An isoleucine on a strand of the target, a sugar 3,4-ketoisomerase QdtA cupin domain-containing protein, lies where both chains of the starting antibody Fv converge.

Target sequence: MLKIKSKISDKLLHIVYSSEEFTQERTELVGPDSFIQCAYLKLEKGKTFKPHRHIWKSPSYNKVIAQESWVVINGSVKALFFDTDGTFLESHILNAGDASFTLEGGHTYEILEDDTLVYEYKTGPYEGQERDKEFF

Starting antibody: VH: EVQLVQSGAEVKKPGSSVKVSCKASGGISRRNFVSWVRQAPGQGLEWMGVIWLIRGKTNYAQKFQGRVTITADESTSTAYMELSSLRSEDTAVYYCARHDERSSARISWGQGTLVTVSS VL: NFMLTQPHSVSESPGKTVTISCTRSSGNDGVLLVQWYQQRPGSAPTTVIYENSKRPSGVPDRFSGSIDSSSNSASLTISGLKTEDEADYYCQSFEFSELITVFGGGTKLTVL

The two are predicted to dock like this:
Amino acid sequence: MLKIKSKISDKLLHIVYSSEEFTQERTELVGPDSFIQCAYLKLEKGKTFKPHRHIWKSPSYNKVIAQESWVVINGSVKALFFDTDGTFLESHILNAGDASFTLEGGHTYEILEDDTLVYEYKTGPYEGQERDKEFF
Amino acid sequence: EVQLVQSGAEVKKPGSSVKVSCKASGGISRRNFVSWVRQAPGQGLEWMGVIWLIRGKTNYAQKFQGRVTITADESTSTAYMELSSLRSEDTAVYYCARHDERSSARISWGQGTLVTVSS
Amino acid sequence: NFMLTQPHSVSESPGKTVTISCTRSSGNDGVLLVQWYQQRPGSAPTTVIYENSKRPSGVPDRFSGSIDSSSNSASLTISGLKTEDEADYYCQSFEFSELITVFGGGTKLTVL
């Protein structure tokens, strides 16, 4: 798991997950304070879980930021990661089964193959592109 | 620190082929790229081609299309470059260069292999 | 596909600072990421800068790299020049979507 920190604040900004790197049954990919939550599960045949449902929560936030993950289904993507001031930090190629997380800071992507398929997960609520991001 | 160790110098006749090996002491990962670069006496670096192991893809510089083949064997941690139909202007030092898909990975060069093509 | 252009040679006195430029040809809108290699006579190239400004372990901090996106260029800066810095220097970029590696023509640094 690659962790990319701000050079300004030392905060964790970006995380890259490569599918073959995990040695544990469950790995928390983000801290409990992040708006986006994700865990990697390495499961064996026959594993099951009791039926359950999630309950409503009443959290209070002063403000929120959209946090984003790309999960590559097929093909390849070059992800480029930036600090909160737009300074380039790192890049990484994502293949099928890999994922990236941006908690804060900038990013962009370059598609490396035709027929690349990606799930994009974002924290909500979504209020349109103009209220969600800015270009730099 | 990963070391790339290439096979020894070779003297070849025009029209023959050469196959240079490049062994990585820390292994070759599926997420590696291995490029081959040559340098003729007194000249700059000339890219020949690359293999991207996880995708099983190669690409070769147009100048070498049809004469060069780049392969890798993960079980022996070795990459290969084969150049056929040798001519005197193929006399050069041949380098392998390795990097991976993670941007923080250090790019490594082999020590070079002198290939001399003479009659 | 793009080209990388370097000056053929630069020179400067010991203790001074030199900057070597590397300019990407127009028509490429991707983020510019440049590697720098040092090659002494009779030796293999070694990486001194990767991804514009990152130094491998063991490279002195008097070597620095930067980019200027507005001029589509990268620079290698060597401060406190030493006679052992006399070498050929190459810039390099990848075009991953085409699986192509591009090298500059090289710059001969002379330390007088």

That isoleucine is I93. Target residues have no prefix, while antibody residues carry H: (heavy) or L: (light), numbered sequentially along each chain. All structures and outcomes here are computed, and none is confirmed by experiment. Each mutant is compared with the parent sequence, the best design so far.

Problem: In CDR-H3, H:E101 packs against I93 and shares a backbone hydrogen bond with it, but lies near the like-charged D98. Which way does H:E101D move binding?

Solution: Downward, by prediction. The mutant cannot be placed reliably, so its contacts offer no explanation.

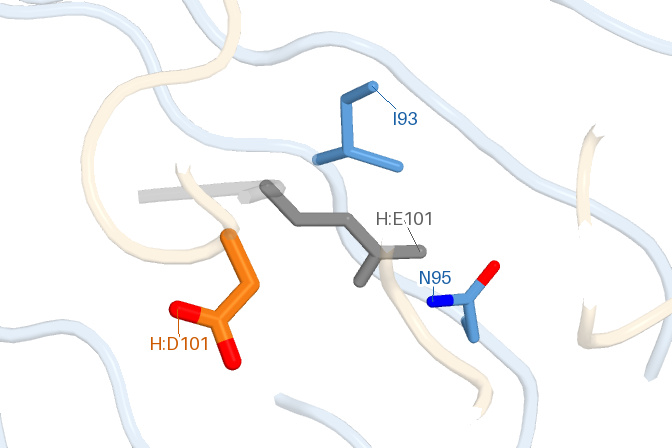
H:E101D beside I93 and N95, with the old side chain gray, the new one orange and target residues blue. The close-ups each come from a single predicted structure, whose polar contacts are dashed; the description keeps to bonds found in a majority of the models.

Problem: In CDR-H2, H:R55 rests against E113 and forms a salt bridge with it. How does H:R55K fare?

Solution: It is predicted to fare better and becomes the parent sequence. Lysine keeps both interactions and adds a hydrogen bond to S76, which may outweigh the loss of H:R31 packing against E20.

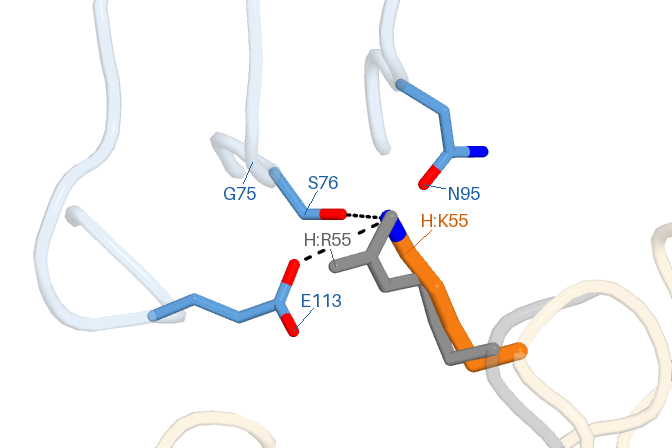
H:R55K with G75, S76, N95 and E113.

Problem: H:E101 now hydrogen-bonds to N95 while keeping its I93 contacts. Is H:E101D worth synthesizing in this background?

Solution: No, it is expected to bind worse. Aspartate makes no lasting contact, perhaps because it is one methylene too short.

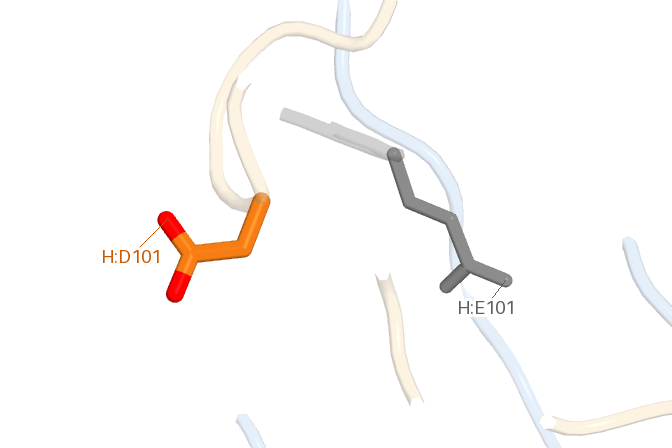
H:E101D, with the old binder overlaid on the new pose and no target residue close enough to draw.

Problem: In CDR-H1, H:R31 forms salt bridges with E20 and D98. Does H:R31K enhance binding?

Solution: No, predicted binding is diminished. Lysine keeps E20 and hydrogen-bonds to S18 but loses D98, while L:F96 leaves L112. Arginine's broad guanidinium group probably spans the acids better.

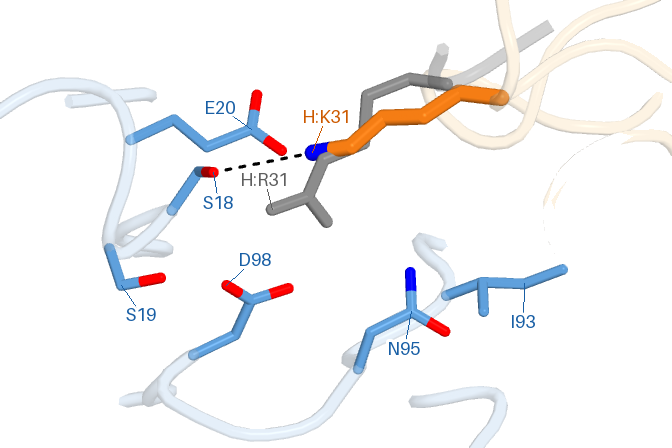
H:R31K near S18, E20 and D98.

Problem: In CDR-H3, H:R102 lies against H92. Is H:R102Y harmful or helpful?

Solution: Very harmful, the prediction suggests. No dependable pose emerges; a rigid ring may fit poorly where a flexible chain lay.

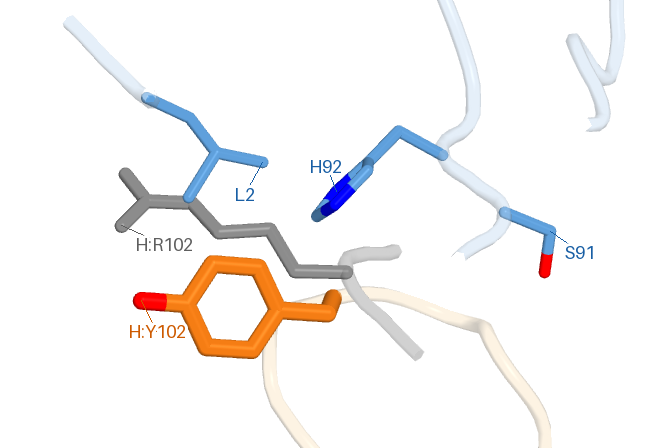
H:R102Y with target residues L2, S91 and H92.

Problem: H:I54 in CDR-H2 touches N95, H:E101 engages I93 and N95, and L:S97 in CDR-L3 touches L112. Are H:I54L, H:E101D and L:S97K together bad news for binding?

Solution: Yes, modelled binding suffers. Each position keeps its partners, but H:D101 lacks the backbone hydrogen bond to I93. That fits the earlier aspartate results, although this mutant isolates no substitution.

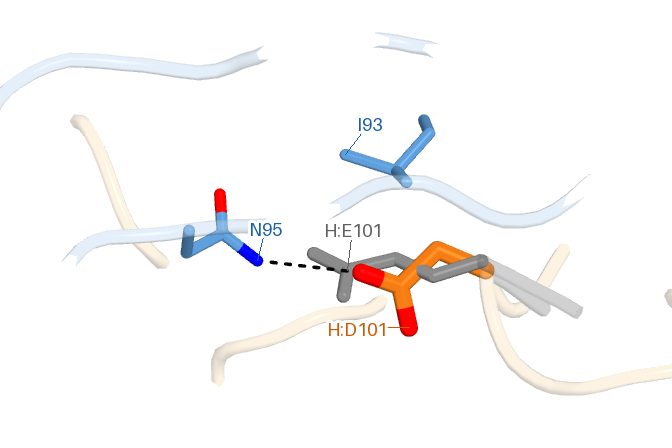
H:E101D with I93 and N95.

Problem: H:S103 in CDR-H3 packs against S91 and hydrogen-bonds to its backbone, L:V31 in CDR-L1 touches L80, and L:K54 in CDR-L2 bonds to the L89 backbone. Which way does binding move with H:S103Y, L:V31H and L:K54L?

Solution: Sharply downward, by prediction, with no trustworthy pose. Larger rings may crowd the target's strands, and leucine's side chain cannot hydrogen-bond, but these effects cannot be separated.

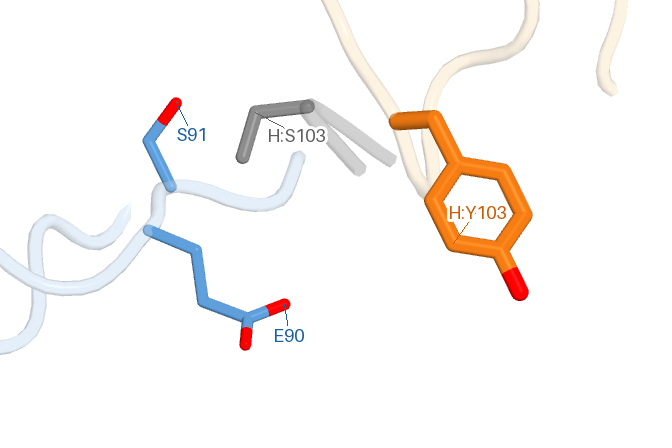
H:S103Y with E90 and S91.

Problem: H:S104 in CDR-H3 grazes E90, L:K54 bonds to the L89 backbone, and L:S97 touches L112. How does the mutant with H:S104P, L:K54N and L:S97K fare?

Solution: It is predicted to fare better, and all three substitutions join the parent sequence. Proline nestles against S91, H92 and I93. Asparagine keeps the L89 bond and adds one to K7, while lysine keeps L112 and gains a salt bridge with E110. H:R31 also regains its packing against E20. Closer fit and new polar pairings could both contribute, so no substitution takes sole credit.

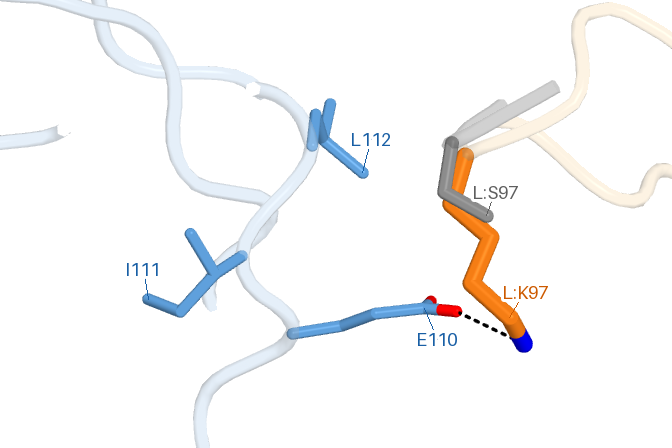
L:S97K with E110, I111 and L112.

Problem: In CDR-H2, H:K57 has no persistent target contact. Is H:K57R worth synthesizing for tighter binding?

Solution: Probably not; computed binding is about unchanged, and the parent sequence stays. Arginine only brushes L112 and E113, apparently too lightly to matter, and H:E101 comes near D98.

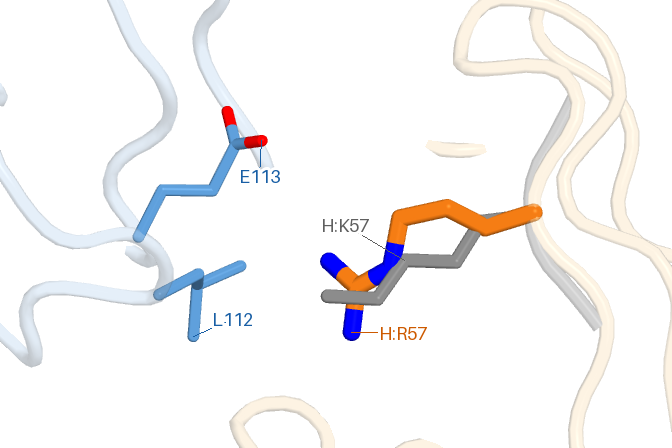
H:K57R with L112 and E113.

Problem: H:P104 covers S91 through I93, L:L33 in CDR-L1 meets F88, and L:S53 in CDR-L2 skims K7. Do H:P104I, L:L33F and L:S53D together enhance binding?

Solution: No, predicted binding is greatly diminished. The pose is uncertain, so lost proline rigidity and crowding at F88 remain only possibilities.

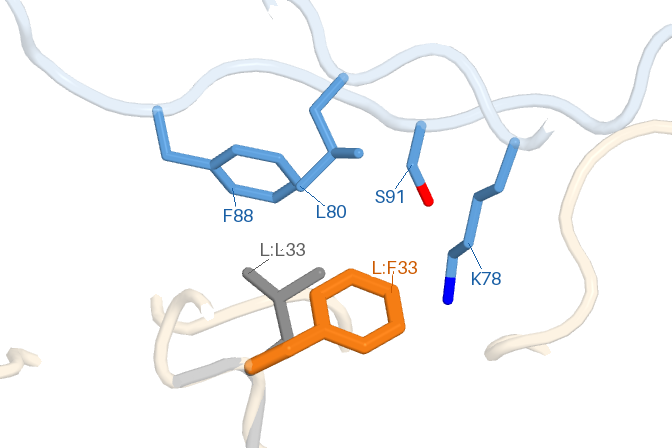
L:L33F with K78, L80, F88 and S91.

Problem: In CDR-H1, H:I28 makes no consistent contact with the target. Is H:I28N harmful or helpful?

Solution: Harmful, as modelled. Asparagine just reaches E20, and H:K57 gains a salt bridge with E113, but H:I54 loses N95. The cost may be indirect, through shifted loops.

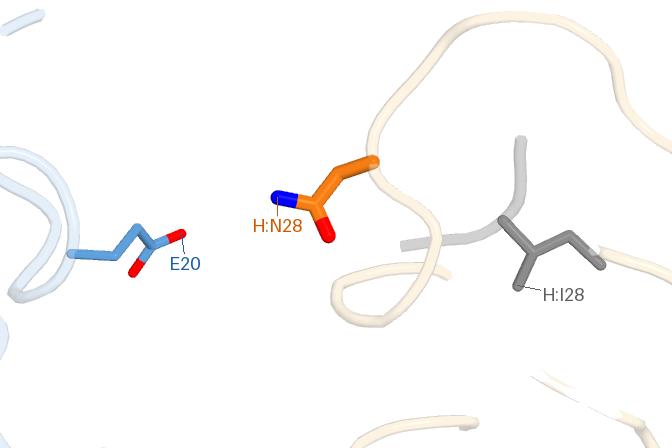
H:I28N near E20, with the old binder overlaid on the new pose.

Problem: H:W52 in CDR-H2 leans on S76. L:E51 in CDR-L2 touches F88 and hydrogen-bonds to S91, and L:K97 engages E110 and L112. Are H:W52Y, L:E51L and L:K97I together bad news?

Solution: Yes, predicted binding suffers badly, and no pose is convincing. Leucine and isoleucine cannot supply the old polar bonds, a plausible cost, though the tryptophan substitution may matter too.

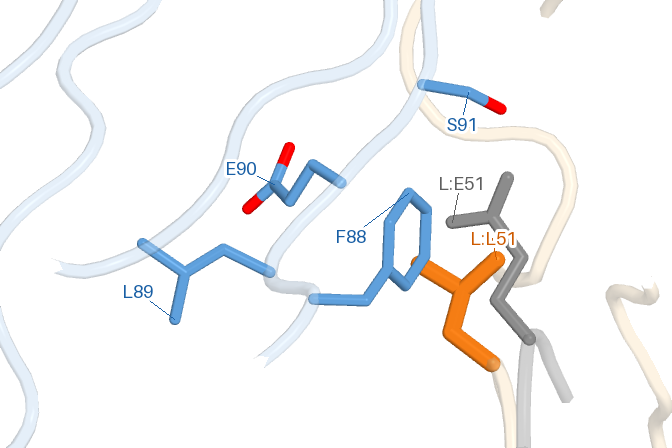
L:E51L with F88, L89, E90 and S91.

Problem: H:I54 sits against N95 in a target loop. Which way does H:I54L alone move binding?

Solution: Downward, by prediction. Leucine still touches N95, so the local contacts do not explain the drop. H:E101 does approach D98, possibly adding repulsion.

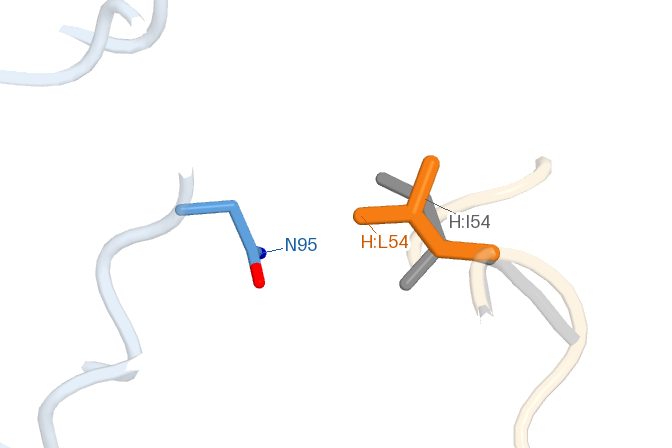
H:I54L with N95.

Problem: H:P104 fits against the strand residues S91, H92 and I93. How does H:P104Y fare?

Solution: It is predicted to fare far worse. Tyrosine retains only I93, L:F96 loses that residue, H:R31 stops packing against E20, and H:E101 nears D98. Gains elsewhere, including H:W52 against I93 and an H:K57 salt bridge with E113, do not compensate. Compact proline probably suits this strand better than a bulky ring.

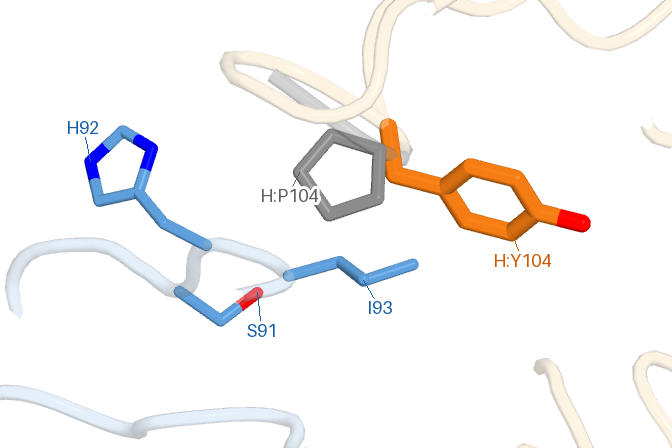
H:P104Y with S91, H92 and I93.

Problem: H:R31 pairs with E20 and D98, the H:R102 backbone hydrogen-bonds to H92, and L:E95 in CDR-L3 lies near the like-charged E110. Is the mutant with H:R31Y, H:R102Y and L:E95D worth synthesizing?

Solution: No, it is expected to bind far worse, and its placement is unresolved. H:R102Y was already damaging alone, and removing the charge of H:R31 may add to the cost.

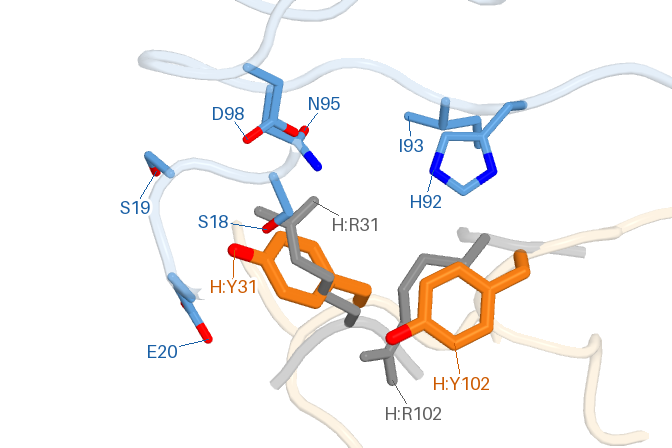
H:R31Y and H:R102Y near E20, H92 and D98.

Problem: H:I54 touches N95, H:E101 bonds to I93 and N95, and L:K97 contacts E110 and L112. Do H:I54N, H:E101M and L:K97Y together enhance binding?

Solution: No, computed binding falls steeply, and no reliable structure results. Losing the E110 salt bridge or the N95 hydrogen bond could contribute, but neither is isolated.

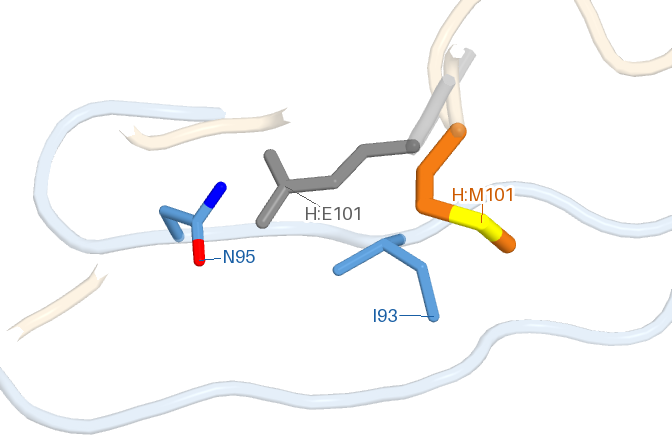
H:E101M with I93 and N95.

The best design carries H:R55K, H:S104P, L:K54N and L:S97K. It is predicted to bind far better than the starting antibody, with moderate confidence in the modelled interface.

Final sequence: VH: EVQLVQSGAEVKKPGSSVKVSCKASGGISRRNFVSWVRQAPGQGLEWMGVIWLIKGKTNYAQKFQGRVTITADESTSTAYMELSSLRSEDTAVYYCARHDERSPARISWGQGTLVTVSS VL: NFMLTQPHSVSESPGKTVTISCTRSSGNDGVLLVQWYQQRPGSAPTTVIYENSNRPSGVPDRFSGSIDSSSNSASLTISGLKTEDEADYYCQSFEFKELITVFGGGTKLTVL

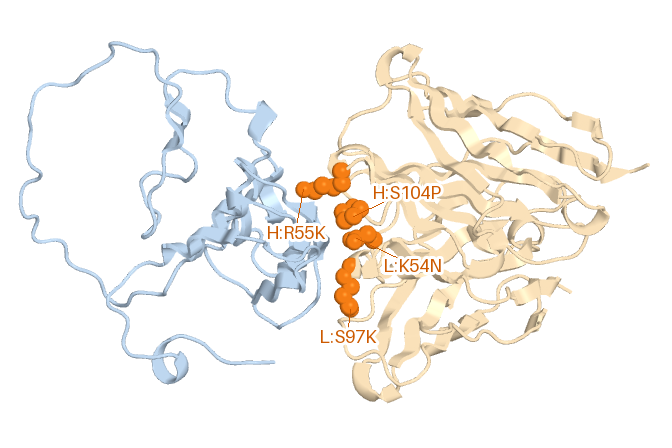
The final complex, with the target pale blue, the binder pale orange and side chains that differ from the start as orange spheres.

The predictions favor a CDR-H3 that lies closely along S91 to I93, with compact H:P104, flexible H:R102, and H:E101 left as glutamate despite nearby D98. Nonpolar packing surrounds it: H:F33 and L:F96 on I93, H:W52 on S76, H:I54 on N95, L:V31 on L80 and L:L33 on F88.

Around this core, they favor particular positive side chains: H:R31 for E20 and D98, and H:K55 for E113 and S76. Polar L:E51 serves S91, L:N54 serves K7 and L89, and L:K97 pairs with E110, although the evidence for these comes only from combined substitutions. The predictions argue against tyrosine in place of H:R102 or H:P104, against H:I28N, and against assuming that conservative substitutions such as H:E101D, H:R31K and H:I54L are harmless.